# Designing a minibinder for an Aristolochia Bet v I family protein

The target is a Bet v I/Major latex protein domain-containing protein from Aristolochia, and the sequence shown may be just one domain.

Target sequence: MRGKKISEIDVAFPASVVWDVYSTRKLSEVVKTIPNFRGKQEVIGDGGVGTIISGELPPGGPYGAYREKWVTIDHENRVKETDTIEGGVLDVGFVFYRLRFEIAEEGPNASRIKTIIMYEIKDEFAAGNEYIADQNLAQMETMARAVVKYLDDTNAAAAAAAAAPLPL

The binder is an 84-residue helical miniprotein.

Starting sequence: FDFYLDLNLEWQKRKLKVAAPKMKKEGKDPSKVEAAFKKAEKKAKELKKAIEDNAPEEEIEEHADEVEELNLEFIELMDEYEAQ

Modelled complex:
Amino acid sequence: MRGKKISEIDVAFPASVVWDVYSTRKLSEVVKTIPNFRGKQEVIGDGGVGTIISGELPPGGPYGAYREKWVTIDHENRVKETDTIEGGVLDVGFVFYRLRFEIAEEGPNASRIKTIIMYEIKDEFAAGNEYIADQNLAQMETMARAVVKYLDDTNAAAAAAAAAPLPL
Amino acid sequence: FDFYLDLNLEWQKRKLKVAAPKMKKEGKDPSKVEAAFKKAEKKAKELKKAIEDNAPEEEIEEHADEVEELNLEFIELMDEYEAQ
């Protein structure tokens, strides 16, 4: 059984700024700032196509260790795709699982984050486990909001530094 | 909020939904695994509230440790049943 899940979030930042987070290792650093993040993630590679995210979930869930590969980084269209290549959802009946992020320009200071999960799951696992794609889409929305918070915090820090008195 | 909390709880809930009727059909009592899930669910609600209320990081971490212990307890009980 093949499926697709889609989410769109409007953000008050230029598309190029949002894209810089999604297209680089910065995204992994942002995920680690989510409150009570108890997973482990290691970024293996230079941050381009072929980069691997090797991760581990906290115990008590459907799977533990996973690897995701960055298979598309299209700077012209601001499209990033990642595939689960080992473990994770593949341990619970998925045979294909791709995340696609599209960062669309909606104005000079506005953009849209479109998240698409494309998957195939074995028929005998679909009734029980397809919901995991819905949960993972919700996690990607949490990540998108963490990116917005990171950008807000970065702007606030820059504004505070510019306003600070110079040492005498 | 928590990146993995809801995933783990939903999986445990669904696993229990399948297992409990099966245990009863086999003449086994599901009450221990049901109680273990209820404890984990209750503690997870407390953790979510602590995060929403911007509680100190030490308090959030203590709640998170308790949730993890309760998740492991549920898994152990399910593993014992499945090994029979």

The target's site comprises two loops, Ile34 to Gly39 and Leu57 to Tyr63, nearby strands, and a helical face carrying Tyr131, Gln135 and Gln139. Every structure here is predicted, and every binding outcome is inferred from those structures without measurement. Each trial edits the parent, meaning the best binder so far.

## Trial 1

Problem: What do Arg14Ile in helix 1 and Glu68Met in helix 3 do?

Solution: The variant ranks lower. Binder Met68 still lies against target Arg38 and Pro59 but cannot form glutamate's salt bridge to Arg38, while Ile14 keeps arginine's contact with target Tyr131. The pose shifts, and binder Asp2 loses its hydrogen bond to target Asn36. Neither edit can be singled out.

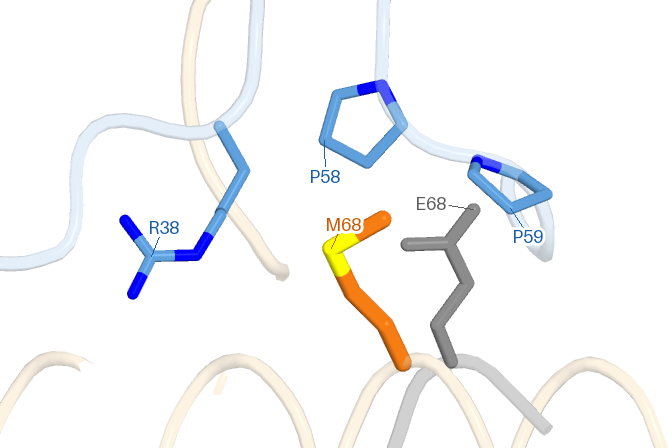
Glu68Met near target Arg38 and Pro59, with the old side chain gray, the new one orange and target residues blue. Dashes in these pictures mark polar contacts in a single prediction; the text counts only contacts that most of the models share.

## Trial 2

Problem: How does the binder fare with Asn8Asp and Asp65Met?

Solution: It is far less likely to bind, by the model, and has no reliable placement. In the parent, Asn8 hydrogen-bonds to the backbone of target Pro59, and Asp65 pairs with target Arg38. Aspartate lacks asparagine's donor group and may sit badly near backbone oxygens, while methionine cannot form a salt bridge. Either could matter.

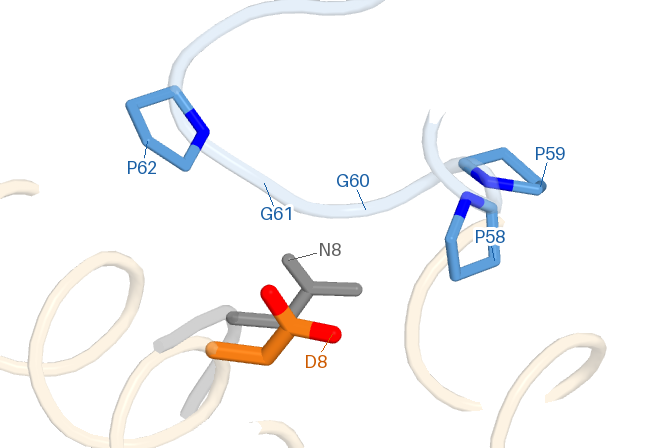
Asn8Asp laid onto the parent's pose, beside target Pro58 to Pro62.

## Trial 3

Problem: What follows from Asn8Pro and Arg14Glu, both in helix 1?

Solution: The pair is predicted to impair binding severely, leaving no convincing complex. Proline cannot donate Asn8's hydrogen bond and may distort the helix where it meets target Gly60 and Gly61. Glutamate reverses a charge beside target Tyr131.

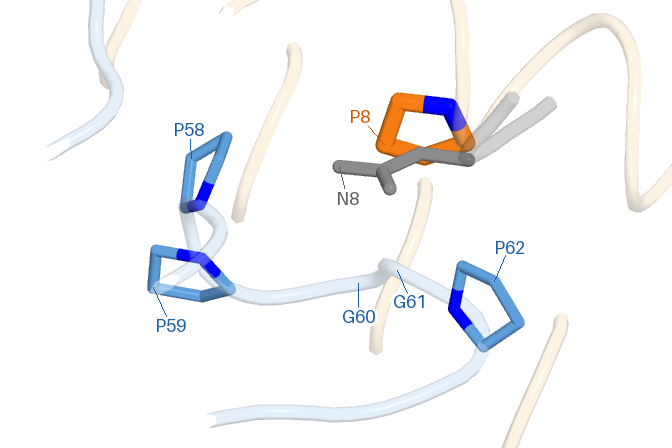
Asn8Pro with target Pro58 to Pro62.

## Trial 4

Problem: Do Glu10Ala in helix 1 and Ile60Met in helix 3 make a difference?

Solution: The ranking is essentially unchanged, and the parent stays. Binder Ala10 touches target Tyr131 as glutamate does, suggesting that this contact needs no charge. Binder position 60 remains peripheral, grazing target Pro35 instead of Asn36.

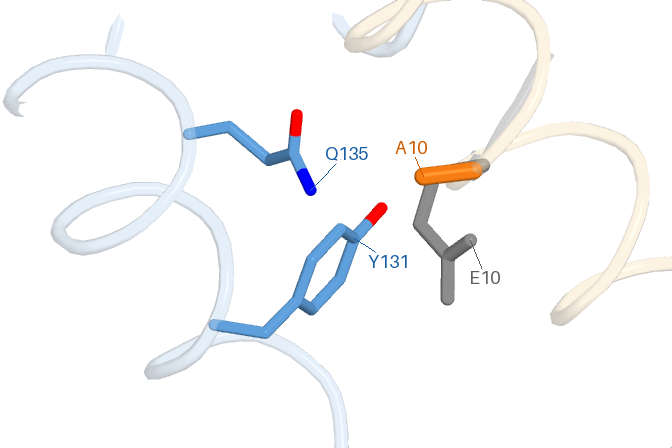
Glu10Ala beside target Tyr131 and Gln135.

## Trial 5

Problem: What is the effect of Phe1Ile at the N-terminus and Trp11Tyr in helix 1?

Solution: The variant ranks higher, and both edits carry forward. Binder Ile1, like phenylalanine, only brushes the target. Tyr11 keeps tryptophan's contacts with target Gly60, Gly61 and Pro62, though its backbone no longer bonds to Tyr131.

Binder Phe3 now reaches target Val31, and binder Tyr4 and Asn8 gain hydrogen bonds to target Tyr66 and the Pro58 backbone, respectively. Helix 3 loses some packing. The smaller ring may let helix 1 settle better, but the edits are not tested separately.

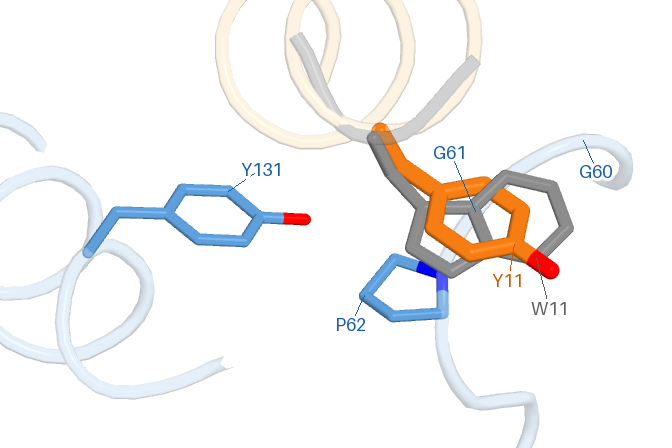
Trp11Tyr with target Gly60, Gly61, Pro62 and Tyr131.

## Trial 6

Problem: How does the design respond to Glu10Arg and Glu68Lys?

Solution: It ranks far lower, and the model cannot dock it with confidence. Both edits turn an acid into a base. Binder Lys68 would face target Arg38, replacing attraction with likely repulsion, and Arg10 may be awkward beside target Tyr131.

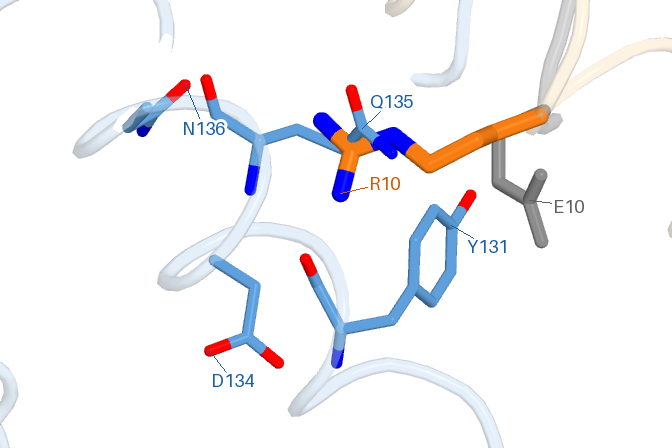
Glu10Arg laid onto the parent's pose, near target Tyr131, Asp134 and Gln135.

## Trial 7

Problem: What comes of Tyr4Asn in the N-terminal loop and Leu7Gly in helix 1?

Solution: Predicted binding stays about level, so neither is kept. Binder Asn4 trades tyrosine's contacts with target Phe37, Gly39, Leu57, Pro58 and Tyr66 for contact with Asn36 and a hydrogen bond to Gln139. Gly7 largely gives up leucine's packing on target Pro62, Tyr63, Ile132 and Gln135. The pose shifts, and binder Phe3 bonds backbone to backbone with target Arg38. Gains and losses may cancel.

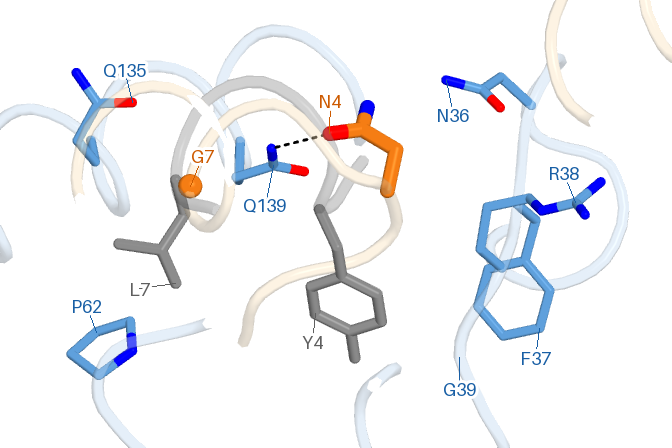
Tyr4Asn and Leu7Gly among target Asn36 to Gly39, Pro62, Gln135 and Gln139.

## Trial 8

Problem: Where do Asp2Phe and Leu7Pro leave the design?

Solution: It is less likely to bind, by the model. In a shifted pose, binder Phe2 exchanges aspartate's hydrogen bond to target Asn36 for packing against Leu57, Tyr66, Tyr97 and Asn136. However, Pro7 holds none of leucine's contacts, and binder Tyr4 loses several of its own. Losing the leucine may outweigh what the new ring offers.

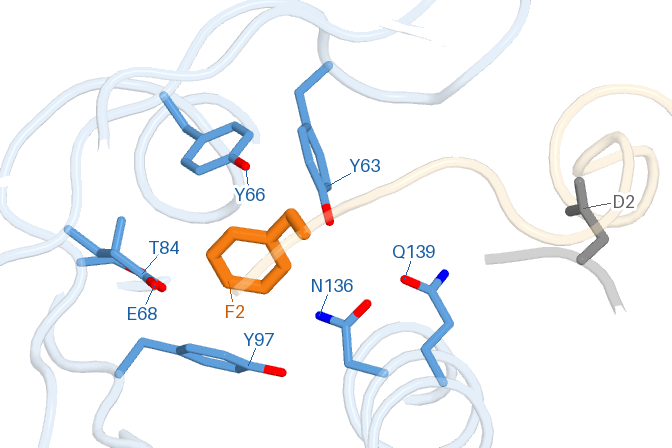
Asp2Phe near target Tyr66, Tyr97 and Asn136, with the old binder laid onto the new pose.

## Trial 9

Problem: What happens with Ile1Met and, in helix 3, Asn71Met?

Solution: The pair is predicted to improve binding and enters the parent. Binder Met1 only skims target Ile34, Pro35 and Thr142, as isoleucine does, and position 71 has no lasting target contact either way. Binder Glu61 gains a backbone hydrogen bond to target Arg38, while other contacts fade. These changes do not clearly explain the gain.

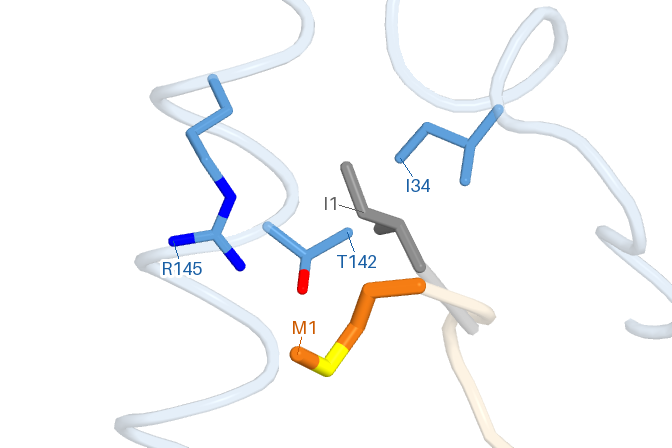
Ile1Met near target Ile34, Thr142 and Arg145.

## Trial 10

Problem: What do Phe3Tyr and Leu5Val do at the binder's N-terminal end?

Solution: The variant ranks much lower. Binder Phe3 nestles among target Val31, Ile34, Phe37, Gln139 and Met140, whereas Tyr3 retains only Gln139. The added hydroxyl probably suits this largely nonpolar pocket poorly. Position 5 hardly meets the target, though valine's weaker helix preference could contribute.

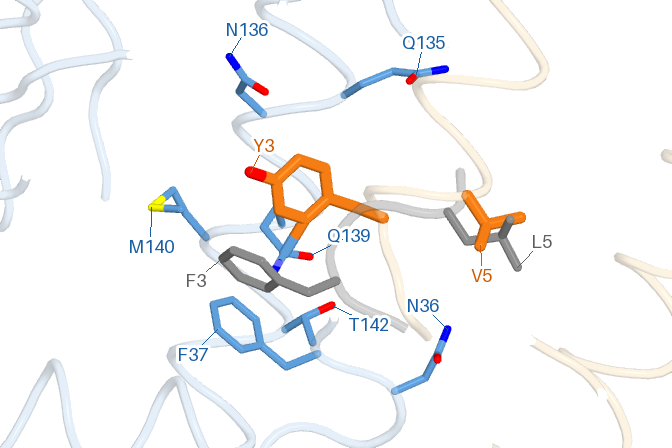
Phe3Tyr and Leu5Val with target Asn36, Phe37, Gln139 and Met140.

## Trial 11

Problem: What does Glu68Leu do alone?

Solution: The rank barely moves, and the parent stands. Binder Leu68 rests on target Pro59 instead of forming a salt bridge with Arg38. That bridge therefore seems replaceable, and its loss alone is unlikely to explain trials 1 and 6.

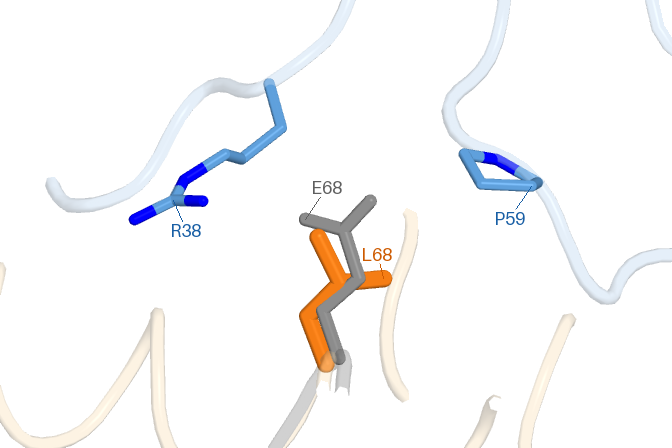
Glu68Leu beside target Arg38 and Pro59.

## Trial 12

Problem: What does Tyr4Asn do alone?

Solution: The variant is more likely to bind, by the model, and becomes the parent. Binder Asn4 again gives up the ring's broad packing, touching target Asn36 and hydrogen-bonding to Gln139. Binder Asp2 now meets target Leu57 and bonds to Tyr63, while the Met1 backbone bonds to target Glu68.

Removing the bulky ring plausibly makes room for the N-terminal loop to seat differently. This also suggests that Leu7Gly cancels a benefit in trial 7, although the parents differ.

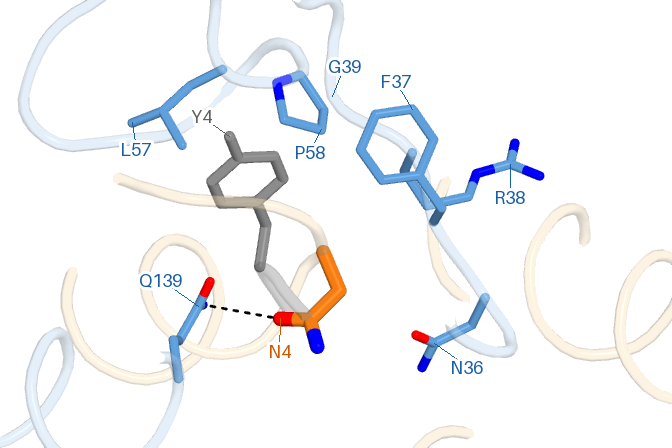
Tyr4Asn with target Asn36, Phe37, Leu57, Pro58 and Gln139.

## Trial 13

Problem: How does Asp2Phe fare when paired with Asn8Thr?

Solution: The variant ranks about the same and is not adopted. Binder Phe2 loses aspartate's hydrogen bond to target Tyr63 but adds contacts with Ile132, Gln135, Asn136 and Gln139. Thr8 stays against target Gly60 and Gly61 without asparagine's bonds to the Pro58 and Pro59 backbone. Extra packing may offset the lost bonds.

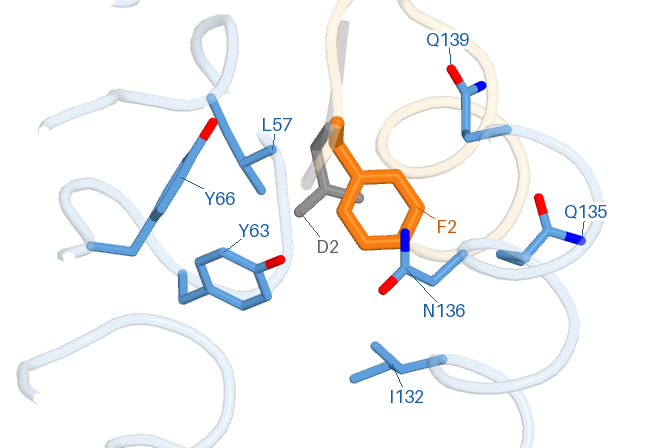
Asp2Phe among target Leu57, Tyr63, Ile132, Gln135, Asn136 and Gln139.

## Trial 14

Problem: What results from Phe3Ile and Leu7Asn?

Solution: Together they are predicted to impair binding. Binder Ile3 keeps much of phenylalanine's pocket but loses target Val31, Met140 and a backbone bond to Gly39. Asn7 swaps leucine's packing on target Leu57, Pro62, Tyr63 and Gln135 for a hydrogen bond to Asn136. Both reduce nonpolar contact, a likely reason for the drop.

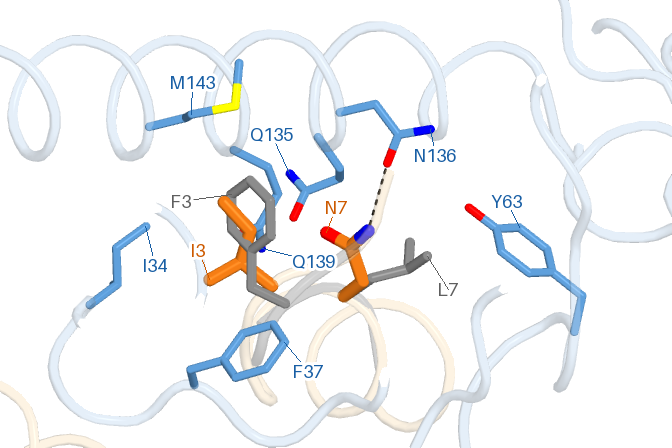
Phe3Ile and Leu7Asn with target Ile34, Phe37, Tyr63, Asn136 and Met143.

## Trial 15

Problem: How do Glu10Met and, in helix 3, Ala64Lys affect the design?

Solution: It ranks lower, and the parent is retained. Binder Met10 keeps target Tyr131 but loses Gln135. Lys64 adds hydrogen bonds to the backbone of target Pro35 and Phe37, yet brings positive charge to alanine's spot beside Arg38. Binder Phe3 also loses target Gly39 and Met140. Repulsion or crowding may outweigh the new bonds.

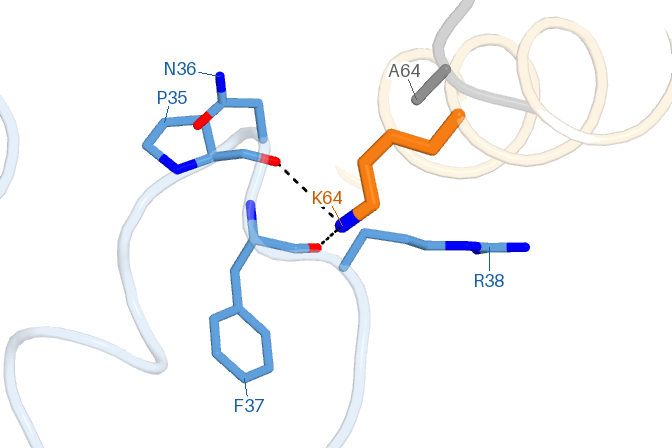
Ala64Lys beside target Pro35, Asn36, Phe37 and Arg38.

## The best design

The design from trial 12 is the overall best. It carries Phe1Met, Tyr4Asn, Trp11Tyr and Asn71Met, ranks far above the start and has a confidently predicted interface.

Final sequence: MDFNLDLNLEYQKRKLKVAAPKMKKEGKDPSKVEAAFKKAEKKAKELKKAIEDNAPEEEIEEHADEVEELMLEFIELMDEYEAQ

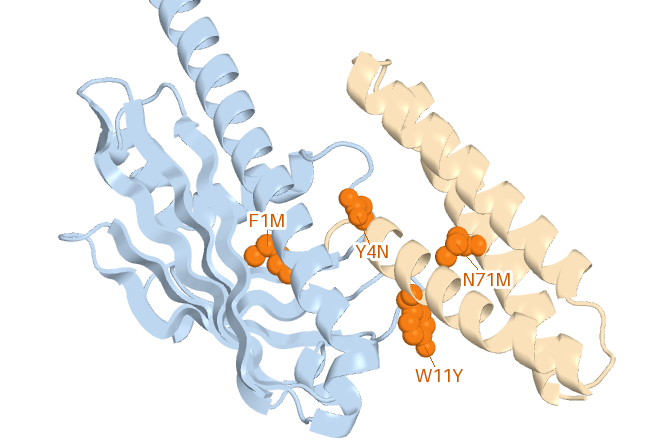
The final complex, with the target pale blue, the binder pale orange and side chains that differ from the start as orange spheres.

## What this target wants

The predictions favor an interface carried by the binder's N-terminal loop and first helix. Phenylalanine suits position 3, in the pocket lined by target Val31, Ile34, Phe37, Met140 and Met143, and leucine suits position 7, against target Leu57, Pro62 and Tyr63. At position 4, small, polar asparagine bonding to target Gln139 is preferred over tyrosine, the only gain traced to a single edit.

Along the target's Pro58 to Pro62 loop, the favored binder has a neutral hydrogen-bond donor at position 8 and tyrosine at 11. Binder Glu61, Asp65 and Glu68 pair with target Arg38, although position 68 also accepts leucine.

The predictions argue against proline at binder positions 7 and 8, aspartate at 8, tyrosine or isoleucine at 3, and lysine near target Arg38. These warnings all come from paired edits, so each is provisional. Extra contacts at one position appear to offer little if the binder loses its fit at positions 3 and 7.